Side-chain changes in a nanobody modelled against a Frankia recombinase

The target was a Frankia protein containing a resolvase/invertase-type recombinase catalytic domain, and the sequence used may represent only one domain.

Target sequence: MTTARSAAFGYIAVQHADEAEIEQFHDELMAYAKDHTLAIVEIYVDRRIIPGSLLRPGLDILISSLKEYDSARVLVPTADHLSPADSVRTAILAHLTALRAVVVVTA

Starting nanobody sequence: EVQLVESGGGLVQAGGSLRLFCAASGFTFSDYAMAWLRQAPGKRREWVALILENGQGVYADSVKDRFTISRDNAKNTVSLQMNSLKPEDTAIYFCARGWLSPDGLWGQGTQVTVSS

The predicted pose of the binder on its target:
Amino acid sequence: MTTARSAAFGYIAVQHADEAEIEQFHDELMAYAKDHTLAIVEIYVDRRIIPGSLLRPGLDILISSLKEYDSARVLVPTADHLSPADSVRTAILAHLTALRAVVVVTA
Amino acid sequence: EVQLVESGGGLVQAGGSLRLFCAASGFTFSDYAMAWLRQAPGKRREWVALILENGQGVYADSVKDRFTISRDNAKNTVSLQMNSLKPEDTAIYFCARGWLSPDGLWGQGTQVTVSS
Repeated sequence: MTTARSAAFGYIAVQHADEAEIEQFHDELMAYAKDHTLAIVEIYVDRRIIPGSLLRPGLDILISSLKEYDSARVLVPTADHLSPADSVRTAILAHLTALRAVVVVTA
Repeated sequence: EVQLVESGGGLVQAGGSLRLFCAASGFTFSDYAMAWLRQAPGKRREWVALILENGQGVYADSVKDRFTISRDNAKNTVSLQMNSLKPEDTAIYFCARGWLSPDGLWGQGTQVTVSS
């Protein structure tokens, strides 16, 4: 019987749709999850993020998925993926924390 | 059918106050964060405030300490108290559910005009 892994979600947000960069971030999150015995449920990606904008459809889906879990980890490559704008990052962190998610910066 | 109906806009002099309301229906209101966004003529839509499911409010820097977002889960409403209004606050204000733009919104918006 396999030991149950803790659930994790990945989140990647980029200002340009550079698919090679996204693939690299994806691989980094997968490697982190493997190294820390985390079961990746899904990695969500928001492309063409405008700093200071609230528009993040991938994050919206991630948040909906998190509501099905008592607690989960949210892996991001760097804090800039939550936003380079401090006020938006604060809003994202507040929302994730209120859903009992643990945010992990993997880089 | 999800509906968001904004109200409470109007004309006000700089330094004045207004309170906006958003009536929500068609979904389990208490399960979702709610937001206010605004769009001035010729400008991009920008976020103003977010209120979490637990009632915690978070604000854009431009309105911090002047605006207060609140929700009443019993009435399925979200409100925005706007104090110390400036001409730069002139915009159509939209209510939104979650982390979506006005393109995914269900409201018509309410006009706020702040004159000198």

The site comprised the target's loop from I50 to R56 and two helical stretches, P57 to K67 and S87 to L99. Both chains are numbered sequentially, without an antibody scheme. All structures were computed, and each substitution's effect was judged from a model of the interface, not from experiment. Each mutant was made from the running best and compared with it.

The first mutant, N54I, replaced a CDR2 asparagine that grazed the target's A98. It was predicted to be harmless but no help, and was dropped. Isoleucine also only grazed A98, suggesting little surface there for a hydrophobic side chain to bury.

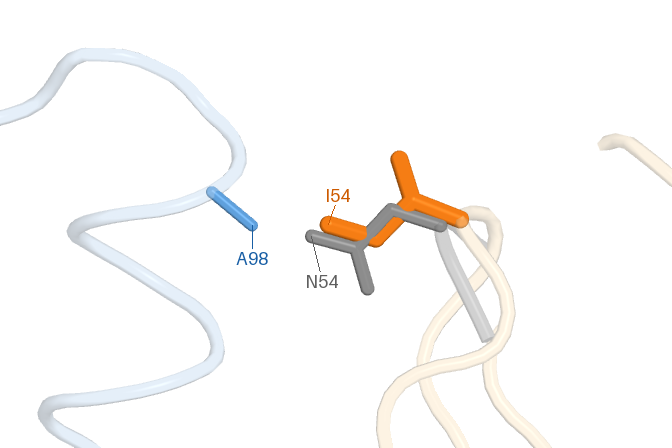
N54I near the target's A98, with the old side chain gray, the new one orange and target residues blue. Each close-up shows one of several predicted models, with close polar atoms joined by dashes; the text follows the consensus of the predictions, so the two can differ.

Q56Y changed a CDR2 glutamine in faint contact with the target's A94. Predicted binding was about the same, and glutamine stayed. The ring packed on A94, but the loss of contact between the binder's S101 and the target's L55 may have offset this.

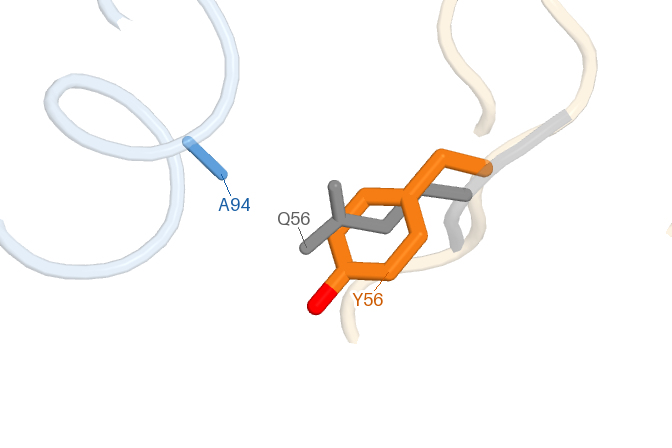
Q56Y beside the target's A94.

V58R put arginine in place of a CDR2 valine resting on the target's T90 and A91. The effect was predicted to be neutral, so valine remained. Arginine lay against A91 and A94, apparently trading one small contact for another without pairing its charge.

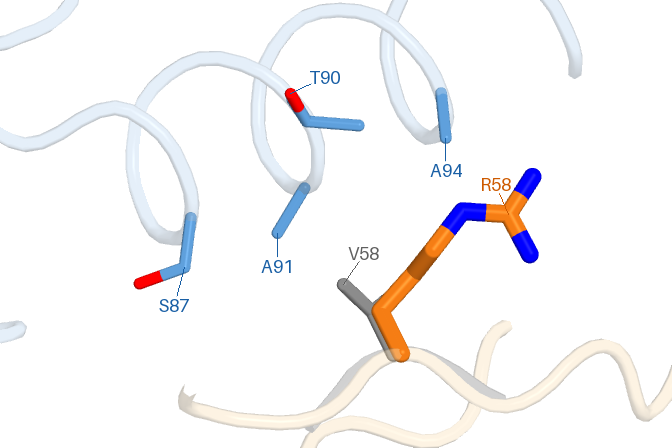
V58R with the target's S87, T90, A91 and A94.

E53D shortened a CDR2 glutamate that formed a salt bridge with the target's K67 and both hydrogen-bonded to and packed on H95. The mutant was a far poorer predicted binder and was discarded. It could not be placed reliably on the target. Aspartate keeps the charge but is one carbon shorter, so reach probably mattered.

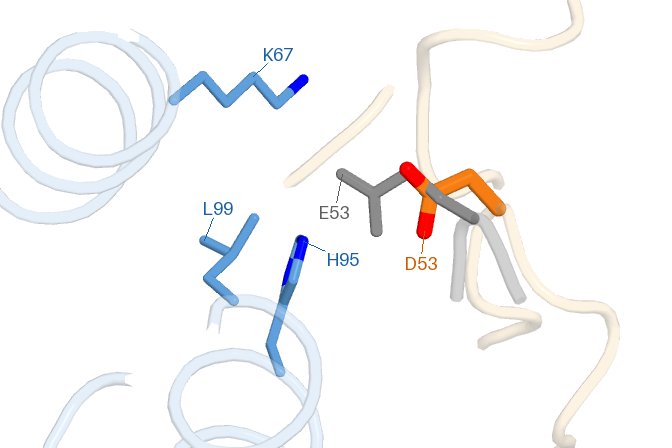
E53D with the target's K67, H95 and L99.

W99V replaced a CDR3 tryptophan that packed on the target's L54, L59, D60, I63, A91, I92 and H95 and hydrogen-bonded to R56, D60 and H95. This was predicted to be very harmful, and tryptophan stayed. No trustworthy complex emerged, presumably because valine could neither fill that largely hydrophobic space nor offer a side-chain hydrogen bond.

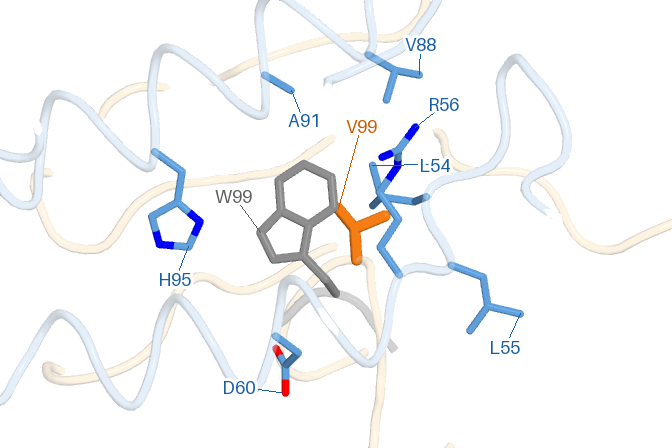
W99V laid onto the earlier design's pose, with the target's L54, L55, R56, D60, V88, A91 and H95.

Y32N altered a CDR1 tyrosine that brushed the target's K67. The result was a better predicted binder, which became the running best. Asparagine likewise only brushed K67, while the binder's W47 gained contact with the target's A91. The smaller residue may have let the nanobody settle differently, though the contacts gave little explanation.

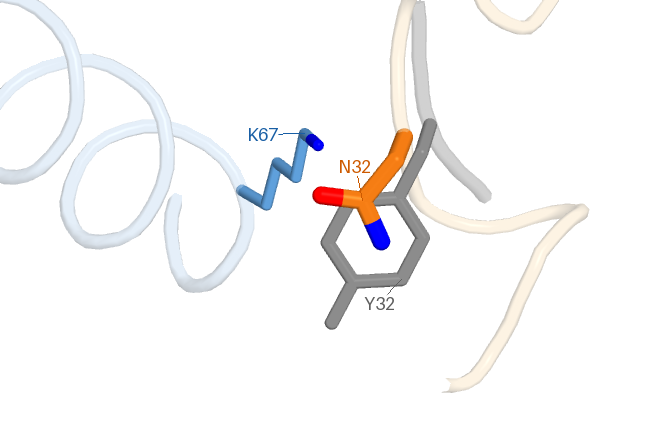
Y32N near the target's K67.

V58L lengthened the CDR2 valine, which now packed only on the target's A91. The prediction hardly moved, and the substitution was not kept. Leucine reached A94 as well, but covering another alanine seemed to be worth little.

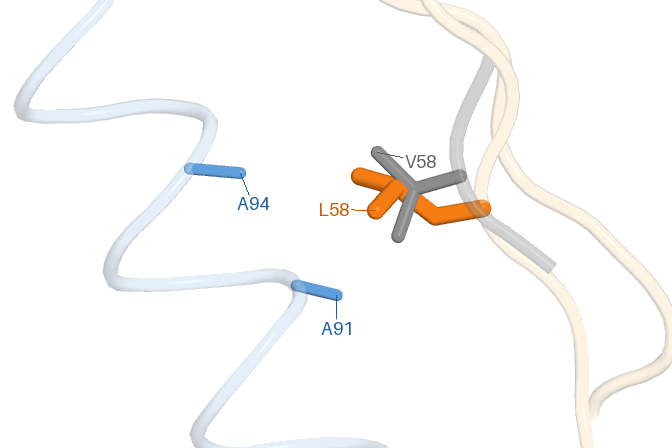
V58L beside the target's A91 and A94.

V58I tried isoleucine in place of the same valine on the target's A91. It was predicted to be harmless, and valine was retained. Isoleucine also spanned A91 and A94, again suggesting no reward for extra bulk.

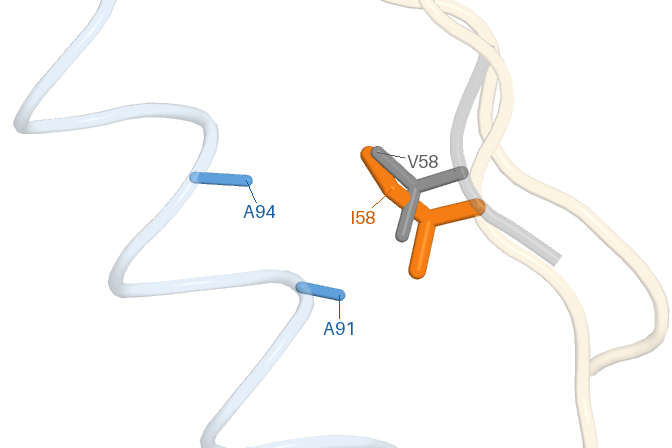
V58I beside the target's A91 and A94.

L100I changed the branching of a CDR3 leucine lying on the target's P57 and D60. The mutant was an equally good predicted binder and was set aside. Isoleucine kept both contacts, so this pose apparently accepted either shape.

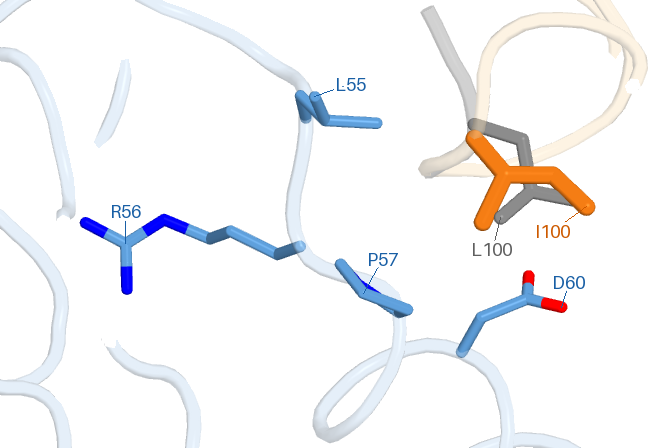
L100I with the target's L55, R56, P57 and D60.

G98Y added a ring to a CDR3 glycine that scarcely met the target's D60. It was predicted to be helpful and was carried forward. Tyrosine only skimmed D60 and S64, but elsewhere the binder's N32 gained a hydrogen bond to the target's K67, and its A33 and L52 packed on the target's H95 and A98, respectively. The binder's E53 stopped packing on H95, and its W99 lost the backbone hydrogen bond to the target's R56, which L100 now made. Replacing flexible glycine probably reseated CDR3.

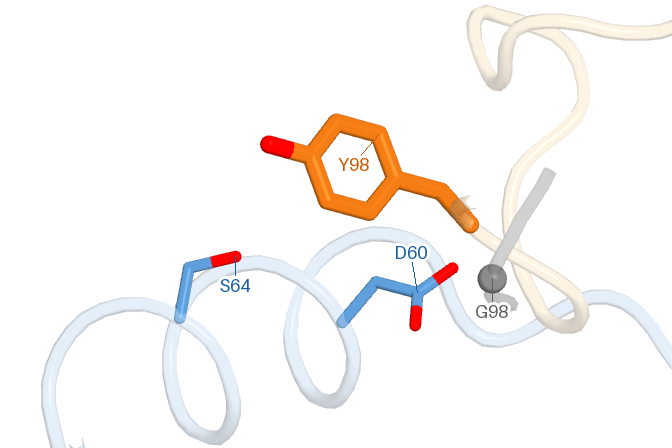
G98Y near the target's D60 and S64.

N32Y restored tyrosine where asparagine now hydrogen-bonded to the target's K67. This made a much poorer predicted binder, so asparagine stayed. The bond vanished, and the binder's L100 and P102 lost contacts with the target's R56, D60 and P57. Since asparagine had been favored even before it formed that bond, the ring's bulk was probably also unwelcome.

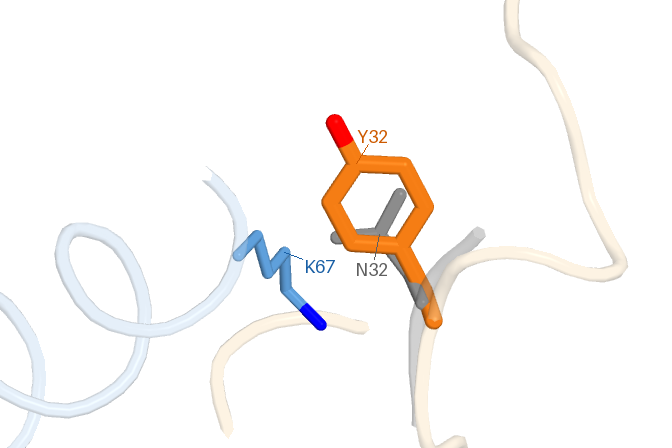
N32Y near the target's K67.

P102R replaced a CDR3 proline packed on the target's L55 and P57. The model predicted it to be strongly harmful, and it was rejected. Arginine kept only L55, and the binder's N32, W47 and E53 each lost a contact. Such scattered losses suggested that proline's rigidity helped position the loop.

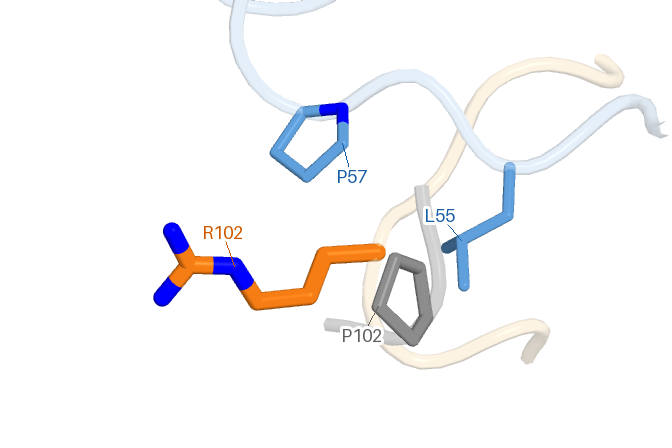
P102R beside the target's L55 and P57.

L100I was tried again, with the leucine now packed on the target's L54, R56, L59, D60 and I92 and making backbone hydrogen bonds to R56 and D60. This time the mutant was a far poorer predicted binder, and leucine remained. Isoleucine retained only the R56 bond and packing on L59, and the binder's S101 lost its backbone bond to D60. Branching next to the backbone, tolerated earlier, apparently did not fit this more enclosed setting.

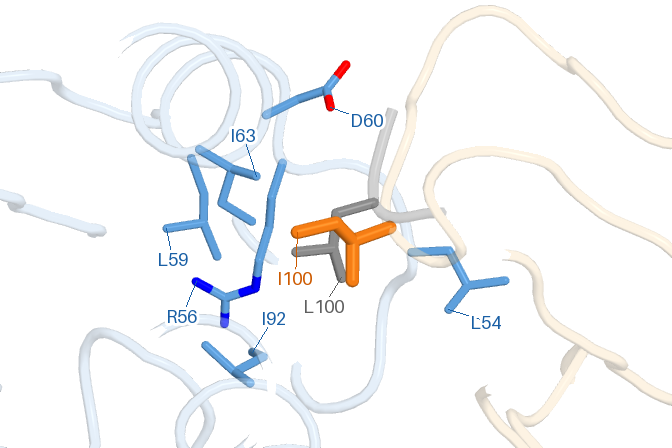
L100I with the target's L54, R56, L59, D60, I63 and I92.

L50A trimmed a CDR2 leucine at the fringe of the target's A91 and H95. It was predicted to be severely harmful and was dropped. Alanine made no lasting target contact, and the contacts that the binder's N32, A33 and L52 had gained with G98Y disappeared. Leucine probably supported the surrounding loops.

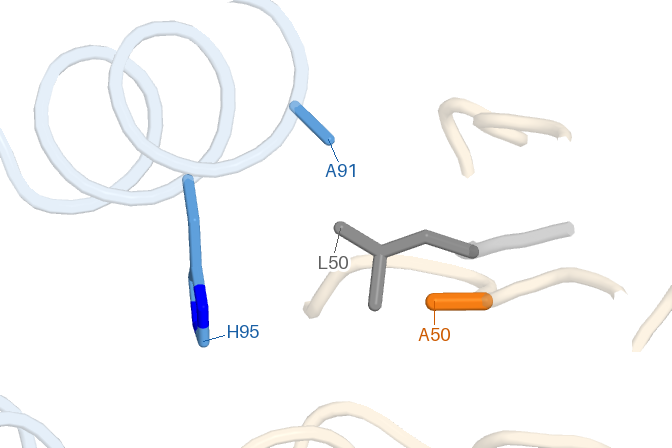
L50A near the target's A91 and H95.

M34I changed a CDR1 methionine with no consistent target contact. The mutant proved a better predicted binder and became the running best. Isoleucine also stayed clear of the target, and the binder's P102 lost its packing on the target's P57, so contacts did not explain the gain. This position usually faces a nanobody's core, where isoleucine may have steadied CDR1.

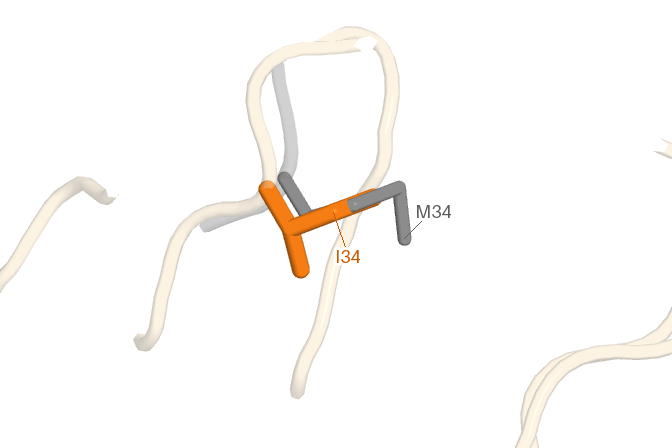
M34I, with no target residue close enough to be drawn.

V58L was repeated in this background, where valine still rested on the target's A91. It was now predicted to be harmful, and valine stayed. Leucine touched A91 and A94 just as in the earlier, neutral mutant, leaving the difference unexplained.

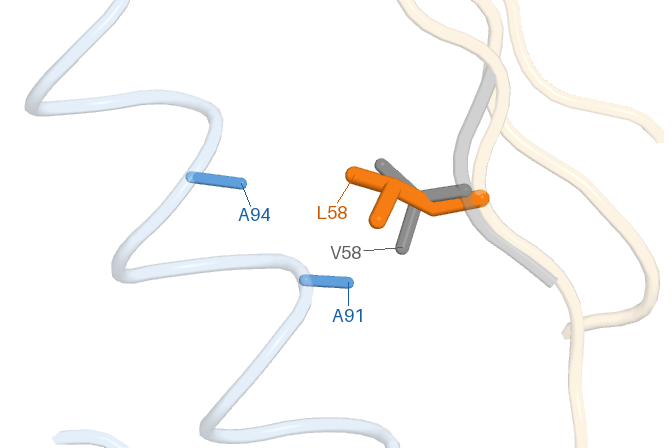
V58L beside the target's A91 and A94.

Y98G removed the CDR3 tyrosine that skimmed the target's D60 and S64. The mutant was a poorer predicted binder and was not adopted. Glycine only grazed D60, the binder's N32 lost its bond to the target's K67, and its L100 stopped packing on the target's L54 and R56. This supported an indirect, shaping role for tyrosine.

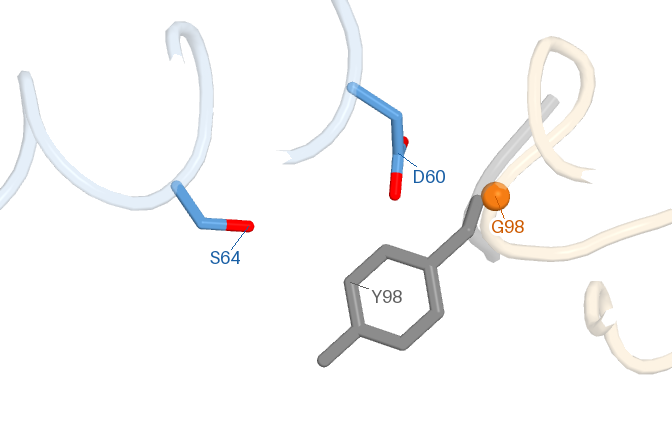
Y98G near the target's D60 and S64.

The best design overall carried Y32N, G98Y and M34I. It was a far better predicted binder than the starting nanobody, although its modelled interface was only moderately confident.

Final nanobody sequence: EVQLVESGGGLVQAGGSLRLFCAASGFTFSDNAIAWLRQAPGKRREWVALILENGQGVYADSVKDRFTISRDNAKNTVSLQMNSLKPEDTAIYFCARYWLSPDGLWGQGTQVTVSS

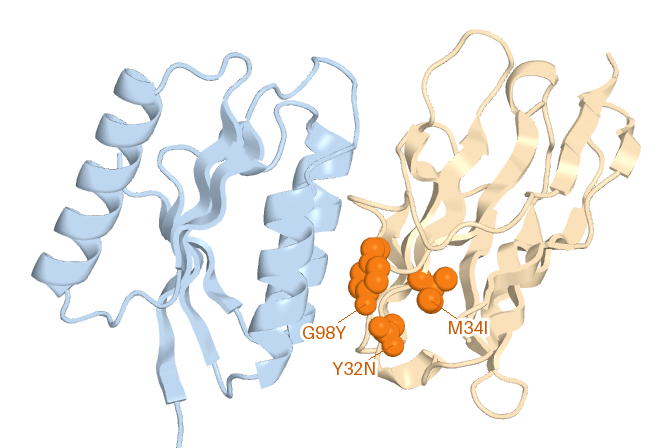
The whole final complex, with the target pale blue, the binder pale orange and side chains that differ from the start as orange spheres.

The predictions favored a binder that filled the target's hydrophobic surface around L54, L59, A91 and I92 with tryptophan at position 99 and leucine at 100, while the CDR3 backbone hydrogen-bonded to the target's R56 and D60. The target's K67 and H95 were best served by a full-length glutamate at binder position 53, with a small polar asparagine at 32 also bonding to K67. The binder's W47 and L52 added packing but were never varied. Leucine at 50, tyrosine at 98, isoleucine at 34 and proline at 102 were favored despite slight or absent target contact, probably for shaping the loops.

The predictions argued against shortening the binder's E53, shrinking W99 or L50, returning to tyrosine at 32 or glycine at 98, and placing arginine at 102 or, once CDR3 had shifted, isoleucine at 100. The substitutions tried at 54, 56 and 58 brought no predicted gain, and those tolerated in one background could not be assumed harmless in the next.